Student: The target is nucleoside diphosphate kinase, with this sequence: MAKDEYMERTLVLIKPDGVQRGLIGKIIDRFEQAGLKMAGMKMVWVDPKFAKQHYKAHVGKPFYPGLESMITEGPVLAMVLEGLHAVETVRKMVGPTEPKQAPPGTIRGDLAHHSYQYTDKKGIAIKNLIHASGNKEEAEEEINLWFSADEIFEYKTVHEVHVF

The starting design is a 78-residue minibinder: GPEGMTLEELVATLAAIGRRLMNAAADSEPDDASFAEKREVYPVYLAETARRPPTPEQQRLVDGSRDYLEMFREWLAR

Computed backbone of the complex, before any changes:
């Protein structure tokens, strides 16, 4: 029998603003309450070389230094989540990029309230807590960049029979 | 509207739009509102630069938003 084609893995990063605000536990709890399985997790302080690998499509553009500064200013919590349609499910839970536009019930909508109107006026970067892989191809690339195979685990949870 | 803006204000506006588009691209999320705003502002910038050429730095800031249109089209096609 074929492996379940709907089971996916995706990459999530709790960005430096989420880590510095002490939101790691609240954010992890959201994913676990939804029945997503944690397949890998580590804290990393990103250096500029690694930032250029993650944001390779943006290197050389005039606004790239802001992305590099953001992702390197403090530790990031990286995780691999596994579940049914995990790429799309996690993005739905995270909400839109601009927290002011993120609905209640999403991570960004419940935990942040930055807006482009505010940040443009103040000249600061938008703070939106979290990165999630955009699609299945991006998820595969990002997981392979951030994690080695021996940092990702196969195991069973007691609740899988109810959520998978 | 944008027709009453100085070159400096037009550059600042287009730079802010570029930063929003970069943030959206880094988050793999199309930003139709920022693109719509760019389409409104950018022709006025072009008309003003025909009268008063931008500095290289002003042009670099304005150009920073150009490449994200293609990235968004790729994402919309998926």
């Amino acid at each position: 029998m074929a492996k379940d084609e709907y089971m996916e893995r995706t990459l999530v990063l709790i960005k430096p603003d989420g880590v510095q605000r002490g939101l790691i536990g609240k954010i992890i709890d959201r994913f676990e309450q939804a029945g997503l399985k944690m397949a890998g997790m580590k804290m990393v302080w990103v250096d500029p070389k690694f930032a250029k690998q993650h944001y390779k499509a943006h290197v050389g553009k005039p606004f790239y230094p802001g992305l590099e500064s953001m992702i390197t200013e403090g530790p990031v919590l990286a995780m691999v989540l596994e579940g049914l349609h995990a790429v799309e499910t996690v993005r739905k839970m995270v909400g839109p990029t601009e927290p002011k536009q993120a609905p209640p019930g999403t991570i960004r909508g419940d935990l942040a309230h930055h807006s482009y109107q505010y940040t443009d006026k103040k000249g600061i970067a938008i703070k939106n807590l979290i990165h999630a892989s955009g699609n299945k191809e991006e998820a595969e690339e990002e997981i392979n960049l951030w994690f080695s195979a021996d940092e990702i685990f196969e195991y069973k949870t007691v609740h899988e029979v109810h959520v998978f | 509207g944008p027709e009453g803006m100085t070159l400096e204000e037009l550059v600042a506006t287009l730079a802010a739009i570029g930063r929003r588009l970069m943030n959206a691209a880094a988050d793999s999320e199309p930003d139709d509102a920022s693109f719509a705003e760019k389409r409104e502002v950018y022709p006025v910038y072009l008309a003003e630069t025909a009268r008063r050429p931008p500095t290289p730095e002003q042009q670099r800031l304005v150009d920073g938003s150009r490449d994200y249109l293609e990235m968004f089209r790729e994402w919309l096609a998926r």

How does it sit on the target?

Tutor: Every structure and binding outcome here is computed, not measured. The binder engages mainly through helix 1. Its R19, M22 and A26 cover a hydrophobic patch made of target Y55, F63 and L67, while its A16 and R20 meet target D120. Binder D27 forms a salt bridge with target R108, and the following loop adds hydrogen bonds through S28 and E29. From helix 3, binder R60, D67 and Y68 rest against a target loop carrying H58, K61 and P62.

Student: That design is our first template, the one to beat. Is predicted binding stronger or weaker for the candidate A15L+M22F+R60G?

Tutor: Neither; it is about equal, so the template stays. In helix 1, F22 keeps methionine's contacts with target F63 and L67 and also reaches H58, K61 and Y64, while L15 only grazes F63, as alanine does. G60 gives up target P62, and binder Y68 loses its hydrogen bond to target H58. The gains and losses may cancel.

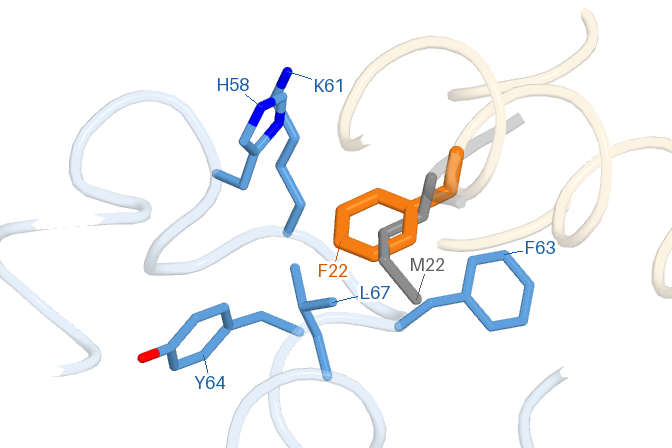
M22F beside target H58, K61, F63, Y64 and L67, with the old side chain gray, the new one orange and target residues blue. Dashes in these pictures mark polar contacts in a single prediction; the text follows the consensus of the predictions, so the two can differ.

Student: Briefly, what does E29G+D31N do to binding?

Tutor: It is predicted to impair it greatly. In the template's loop, E29 lies against target P96 and T97 and hydrogen-bonds to T97, while D31 just brushes target Y116. The candidate has no reliable bound arrangement. Glycine removes the bonding side chain and may loosen the loop, but the two replacements cannot be judged separately.

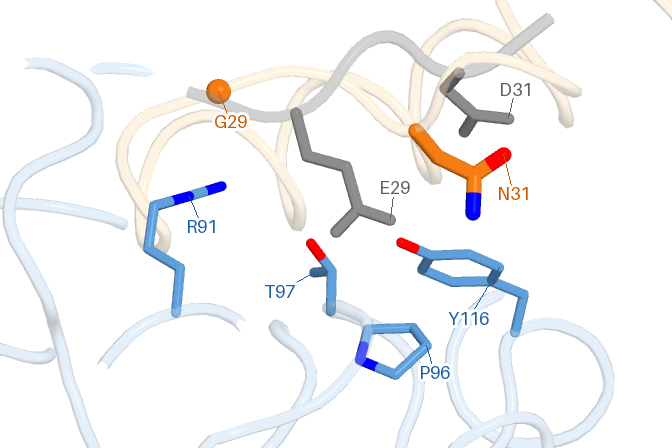
E29G+D31N with target R91, P96, T97 and Y116.

Student: Rate D27N: helps, hurts, or neutral?

Tutor: It hurts predicted binding badly. Besides pairing with target R108, D27 hydrogen-bonds to target T97 and, through its backbone, to R91. With asparagine, the binder's placement becomes uncertain. Asparagine is nearly the same size but uncharged, which suggests that the negative charge matters here.

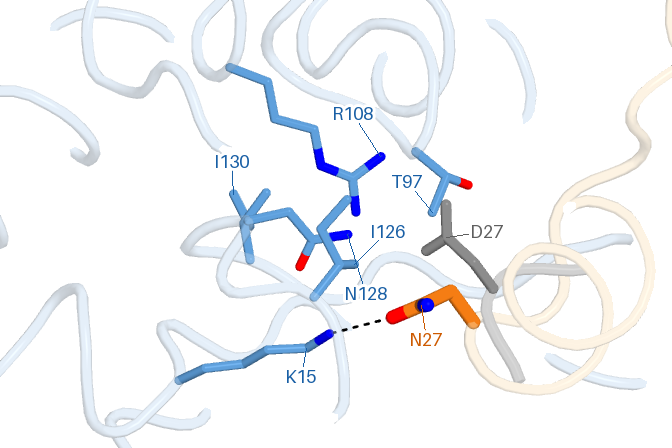
D27N among target K15, T97, R108, I126, N128 and I130.

Student: Is binding better after Y68S+R78Q, or not?

Tutor: No, it is predicted to be worse. Y68 in helix 3 leans on target H58 and K61 and hydrogen-bonds to H58, while the binder's terminal R78 hardly reaches target N135. The new contacts are too uncertain to read. Small, polar serine may leave that target loop uncovered, though R78Q could contribute too.

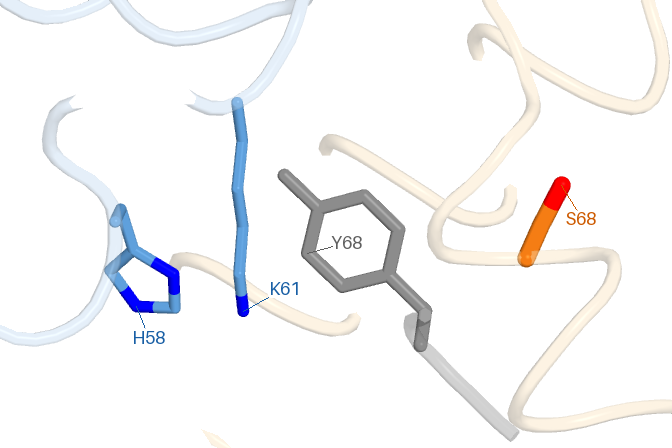
Y68S next to target H58 and K61.

Student: What's the likely effect of R19L?

Tutor: A predicted loss in binding. R19 in helix 1 lies against target F63, and the leucine candidate cannot be placed with confidence. Leucine might seem a natural partner for an aromatic ring, but arginine's reach or polar tip may suit this spot better.

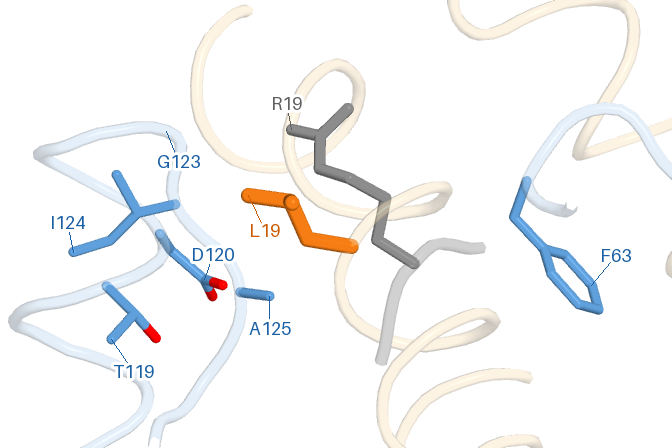
R19L with target F63, D120, G123 and I124.

Student: Pick the word for binding with N23S+L76K: stronger or weaker?

Tutor: Stronger, by prediction, and this candidate becomes the template. N23 in helix 1 sits against target I126, whereas the smaller serine only skims T97, Y116, A125 and I126. Position 76 in helix 3 has no consistent target contact as leucine or lysine. The contacts don't explain the gain.

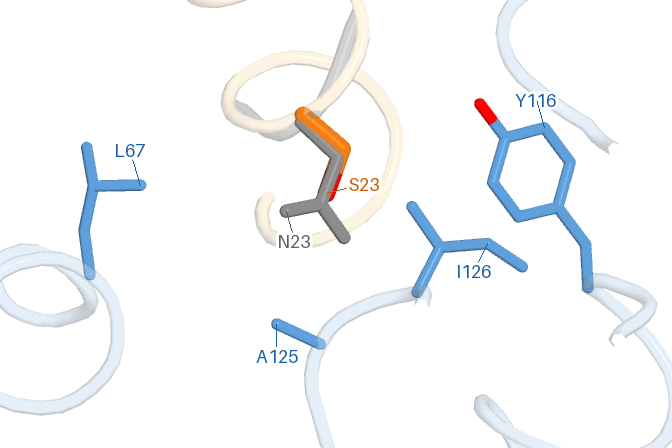
N23S near target L67, Y116, A125 and I126.

Student: In brief, how does S28Y affect binding?

Tutor: It improves predicted binding and joins the template. In the loop after helix 1, serine hydrogen-bonds to target E138. Tyrosine keeps the backbone bond to target R91, spreads across H131, S133, G134, E138 and E142, and hydrogen-bonds to E142. Its ring probably covers surface that serine cannot reach while still offering a hydroxyl to an acid. Binder R78 also gains a salt bridge with target E138.

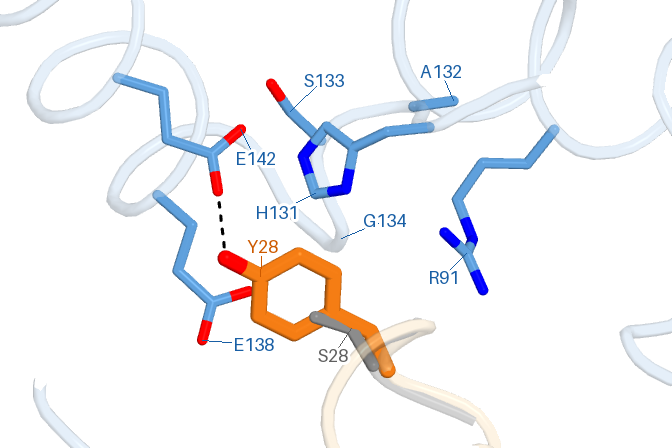
S28Y with target R91, H131, S133, G134, E138 and E142.

Student: Does R20L help, hurt, or make no difference?

Tutor: It hurts, with a large predicted loss. R20 in helix 1 rests on target Y116 and D120 and forms a salt bridge with D120. Leucine cannot supply that charge pairing, which may be why no dependable binding position emerges.

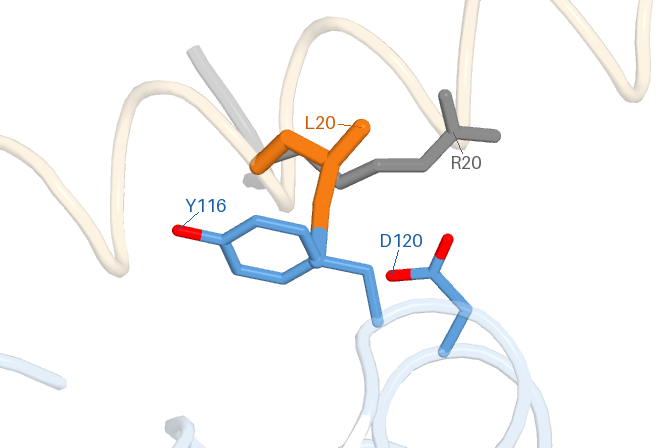
R20L beside target Y116 and D120.

Student: Is binding better with R78I?

Tutor: No, it is computed to be worse. The template's R78 pairs with target E138, while isoleucine makes no lasting contact with the target. Losing a positive charge beside that acidic helix is the likely cost.

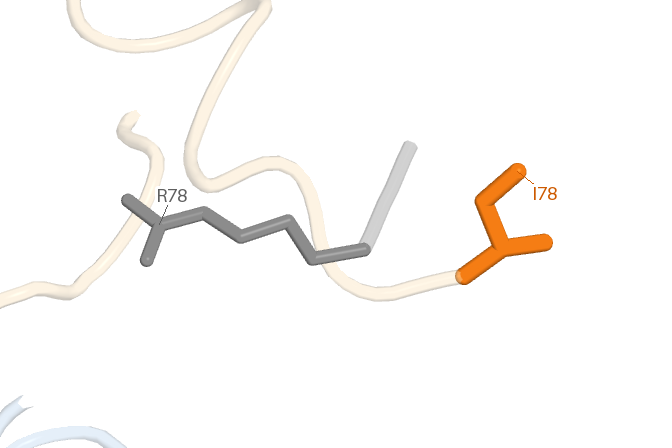
R78I, with the old binder laid onto the new pose and no target residue close enough to draw.

Student: What should I expect from D27Y+R60M?

Tutor: A large predicted loss in binding, with no trustworthy docking arrangement. Tyrosine puts a bulky neutral ring where D27 pairs with target R108, and methionine replaces the arginine lying on target P62. Given D27N, I suspect position 27, although this pair doesn't isolate it.

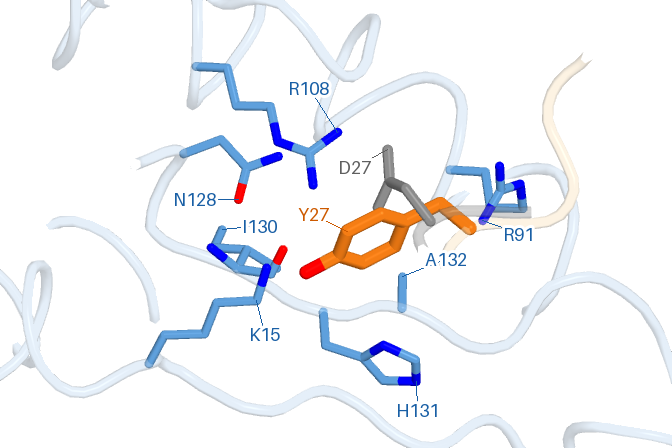
D27Y laid onto the earlier design's pose, among target K15, R91, R108, N128 and H131.

Student: Stronger or weaker binding for M22A+E29R+G64A?

Tutor: Neither; the prediction is about equal, and the template stays. A22 keeps target F63 but loses L67, while A64 in helix 3 gains packing against target P62 and F63. R29 trades hydrogen bonds with target T97 for ones to the backbone of R91 and G95, but brings its positive charge near target R91 and R108. These effects may offset one another. In this combination, at least, position 29 need not be acidic.

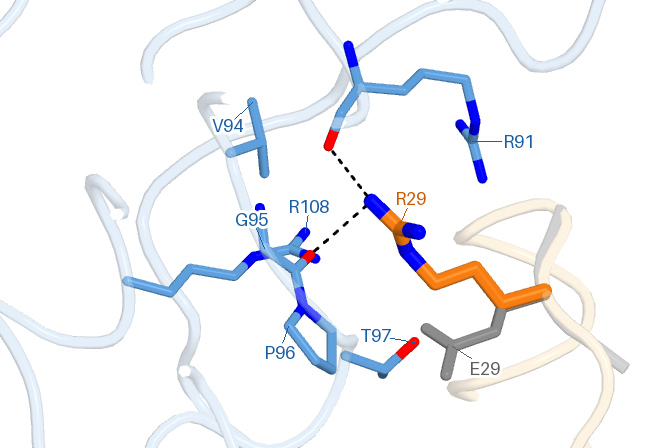
E29R with target R91, G95, P96, T97 and R108.

Student: Briefly, A15L+R19I+D27W and binding?

Tutor: They impair it severely in the prediction. The template's A15 and R19 both touch target F63, and R19 also reaches target G123 and I124. Where this candidate sits is unclear. Tryptophan removes the charge at 27 and may crowd a polar site, while R19I resembles the unfavorable R19L, so the blame may be shared.

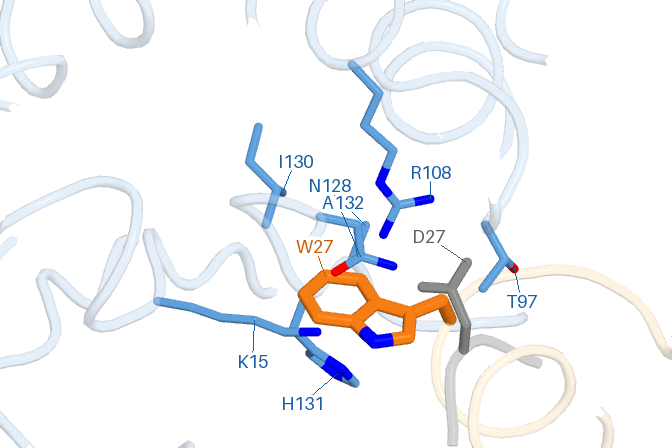
D27W laid onto the earlier design's pose, near target K15, T97, R108, N128 and H131.

Student: How would you rate R20T+R60E?

Tutor: It hurts modelled binding greatly and leaves the binder's position in doubt. Threonine is too short and neutral to copy R20's salt bridge with target D120, and E60 reverses a charge beside target P62. The result echoes R20L, though R60E may add to the damage.

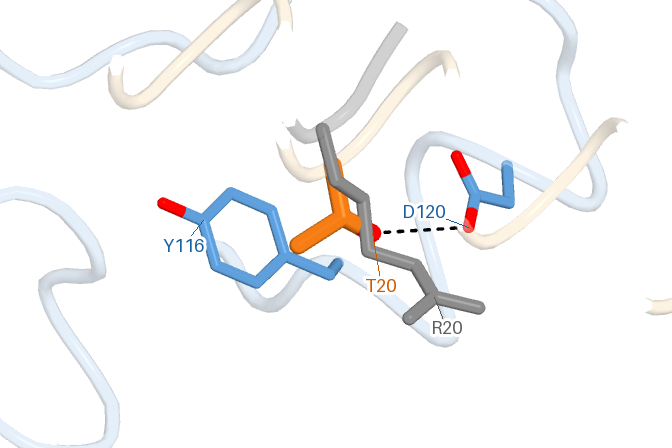
R20T beside target Y116 and D120.

Student: Is binding better after A15P, or not?

Tutor: No, it is expected to be worse. Proline touches target F63 just as alanine does, but other contacts slip: binder R19 leaves target I124, binder Y28 loses packing against target E142, and binder Y68 loses its hydrogen bond to target H58. Proline lacks the backbone NH that helices use, so it may distort helix 1.

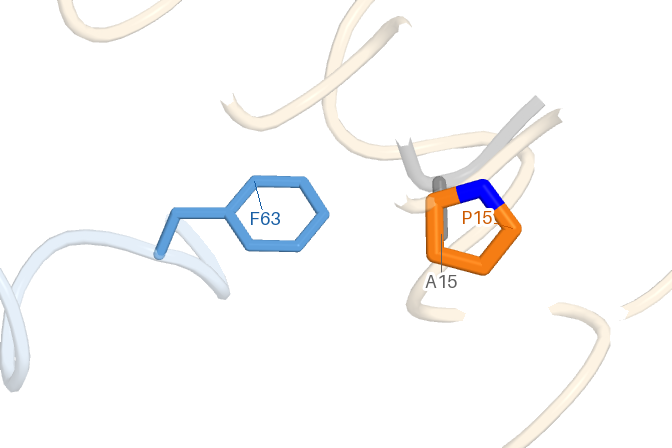
A15P next to target F63.

Student: What's the likely effect of A16Y?

Tutor: A large loss in predicted binding. A16 in helix 1 tucks against target D120, the partner of binder R20. No convincing complex emerges with tyrosine. Its ring probably lacks room and may disturb that neighboring salt bridge.

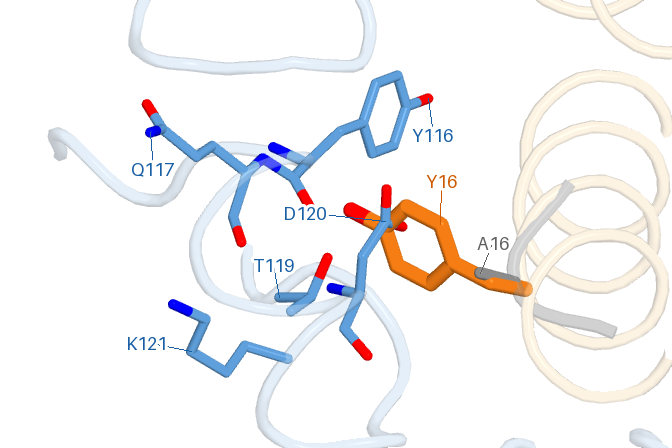
A16Y laid onto the earlier design's pose, with target Y116, Q117, T119, D120 and K121.

Student: Which word fits binding for Y68I+M71F+W75R, stronger or weaker?

Tutor: Stronger, as predicted, so these helix 3 replacements enter the template. I68 gives up tyrosine's hold on target H58 and only grazes K61. However, F71 settles against target A57 and H58, where methionine merely brushes A57. R75 forms a salt bridge with target E138, which tryptophan scarcely touches. Binder D27 also gains a hydrogen bond to target N128, and binder E29 a salt bridge with target R91, though some packing is lost, including binder Y28 on target H131. Plausibly F71 takes over the aromatic role while R75 complements the acidic helix, but no single replacement can be credited.

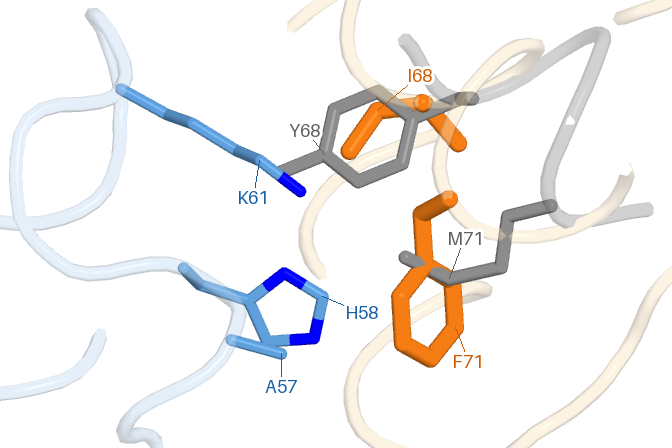
Y68I+M71F with target A57, H58 and K61.

Student: Which design comes out best overall?

Tutor: The one carrying N23S+S28Y+Y68I+M71F+W75R+L76K. It is predicted to bind far better than the start, with a confidently modelled interface: GPEGMTLEELVATLAAIGRRLMSAAADYEPDDASFAEKREVYPVYLAETARRPPTPEQQRLVDGSRDILEFFRERKAR

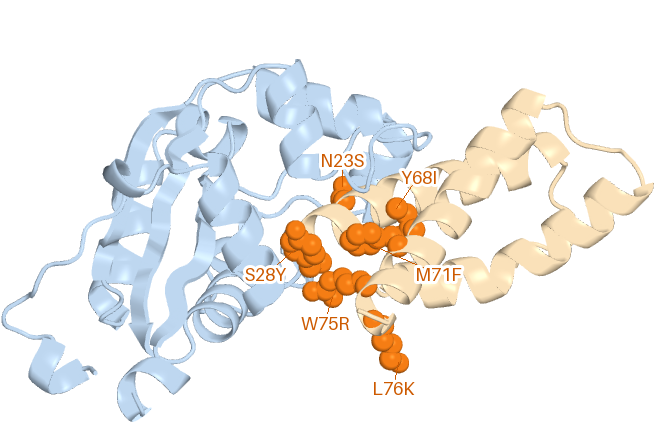
The whole final complex, with the target pale blue, the binder pale orange and side chains that differ from the start as orange spheres.

Student: So what does this target want from a binder?

Tutor: The predictions favor two charged anchors on helix 1: aspartate at 27 for target R108, T97 and N128, and arginine at 20 for target D120 and Y116. Around them, they favor a small alanine at 16 and arginine at 19 against target F63. Hydrophobic residues at 22 and 26 cover the patch around target L67, and the size at 22 appears negotiable alongside other replacements.

They also favor tyrosine at 28, reaching target E142, and arginine at 78, which pairs with target E141 in the final design. Phenylalanine at 71 against target H58 and arginine at 75 facing target E138 are supported as part of a group, as is serine at 23.

The predictions argue against neutralizing binder 20 or 27, adding bulk at 16, or putting proline at 15, leucine at 19 or isoleucine at 78. Glycine at 29 is suspect too, though it appears only in a pair. Overall, they favor adding contacts while keeping the central charge pairs intact.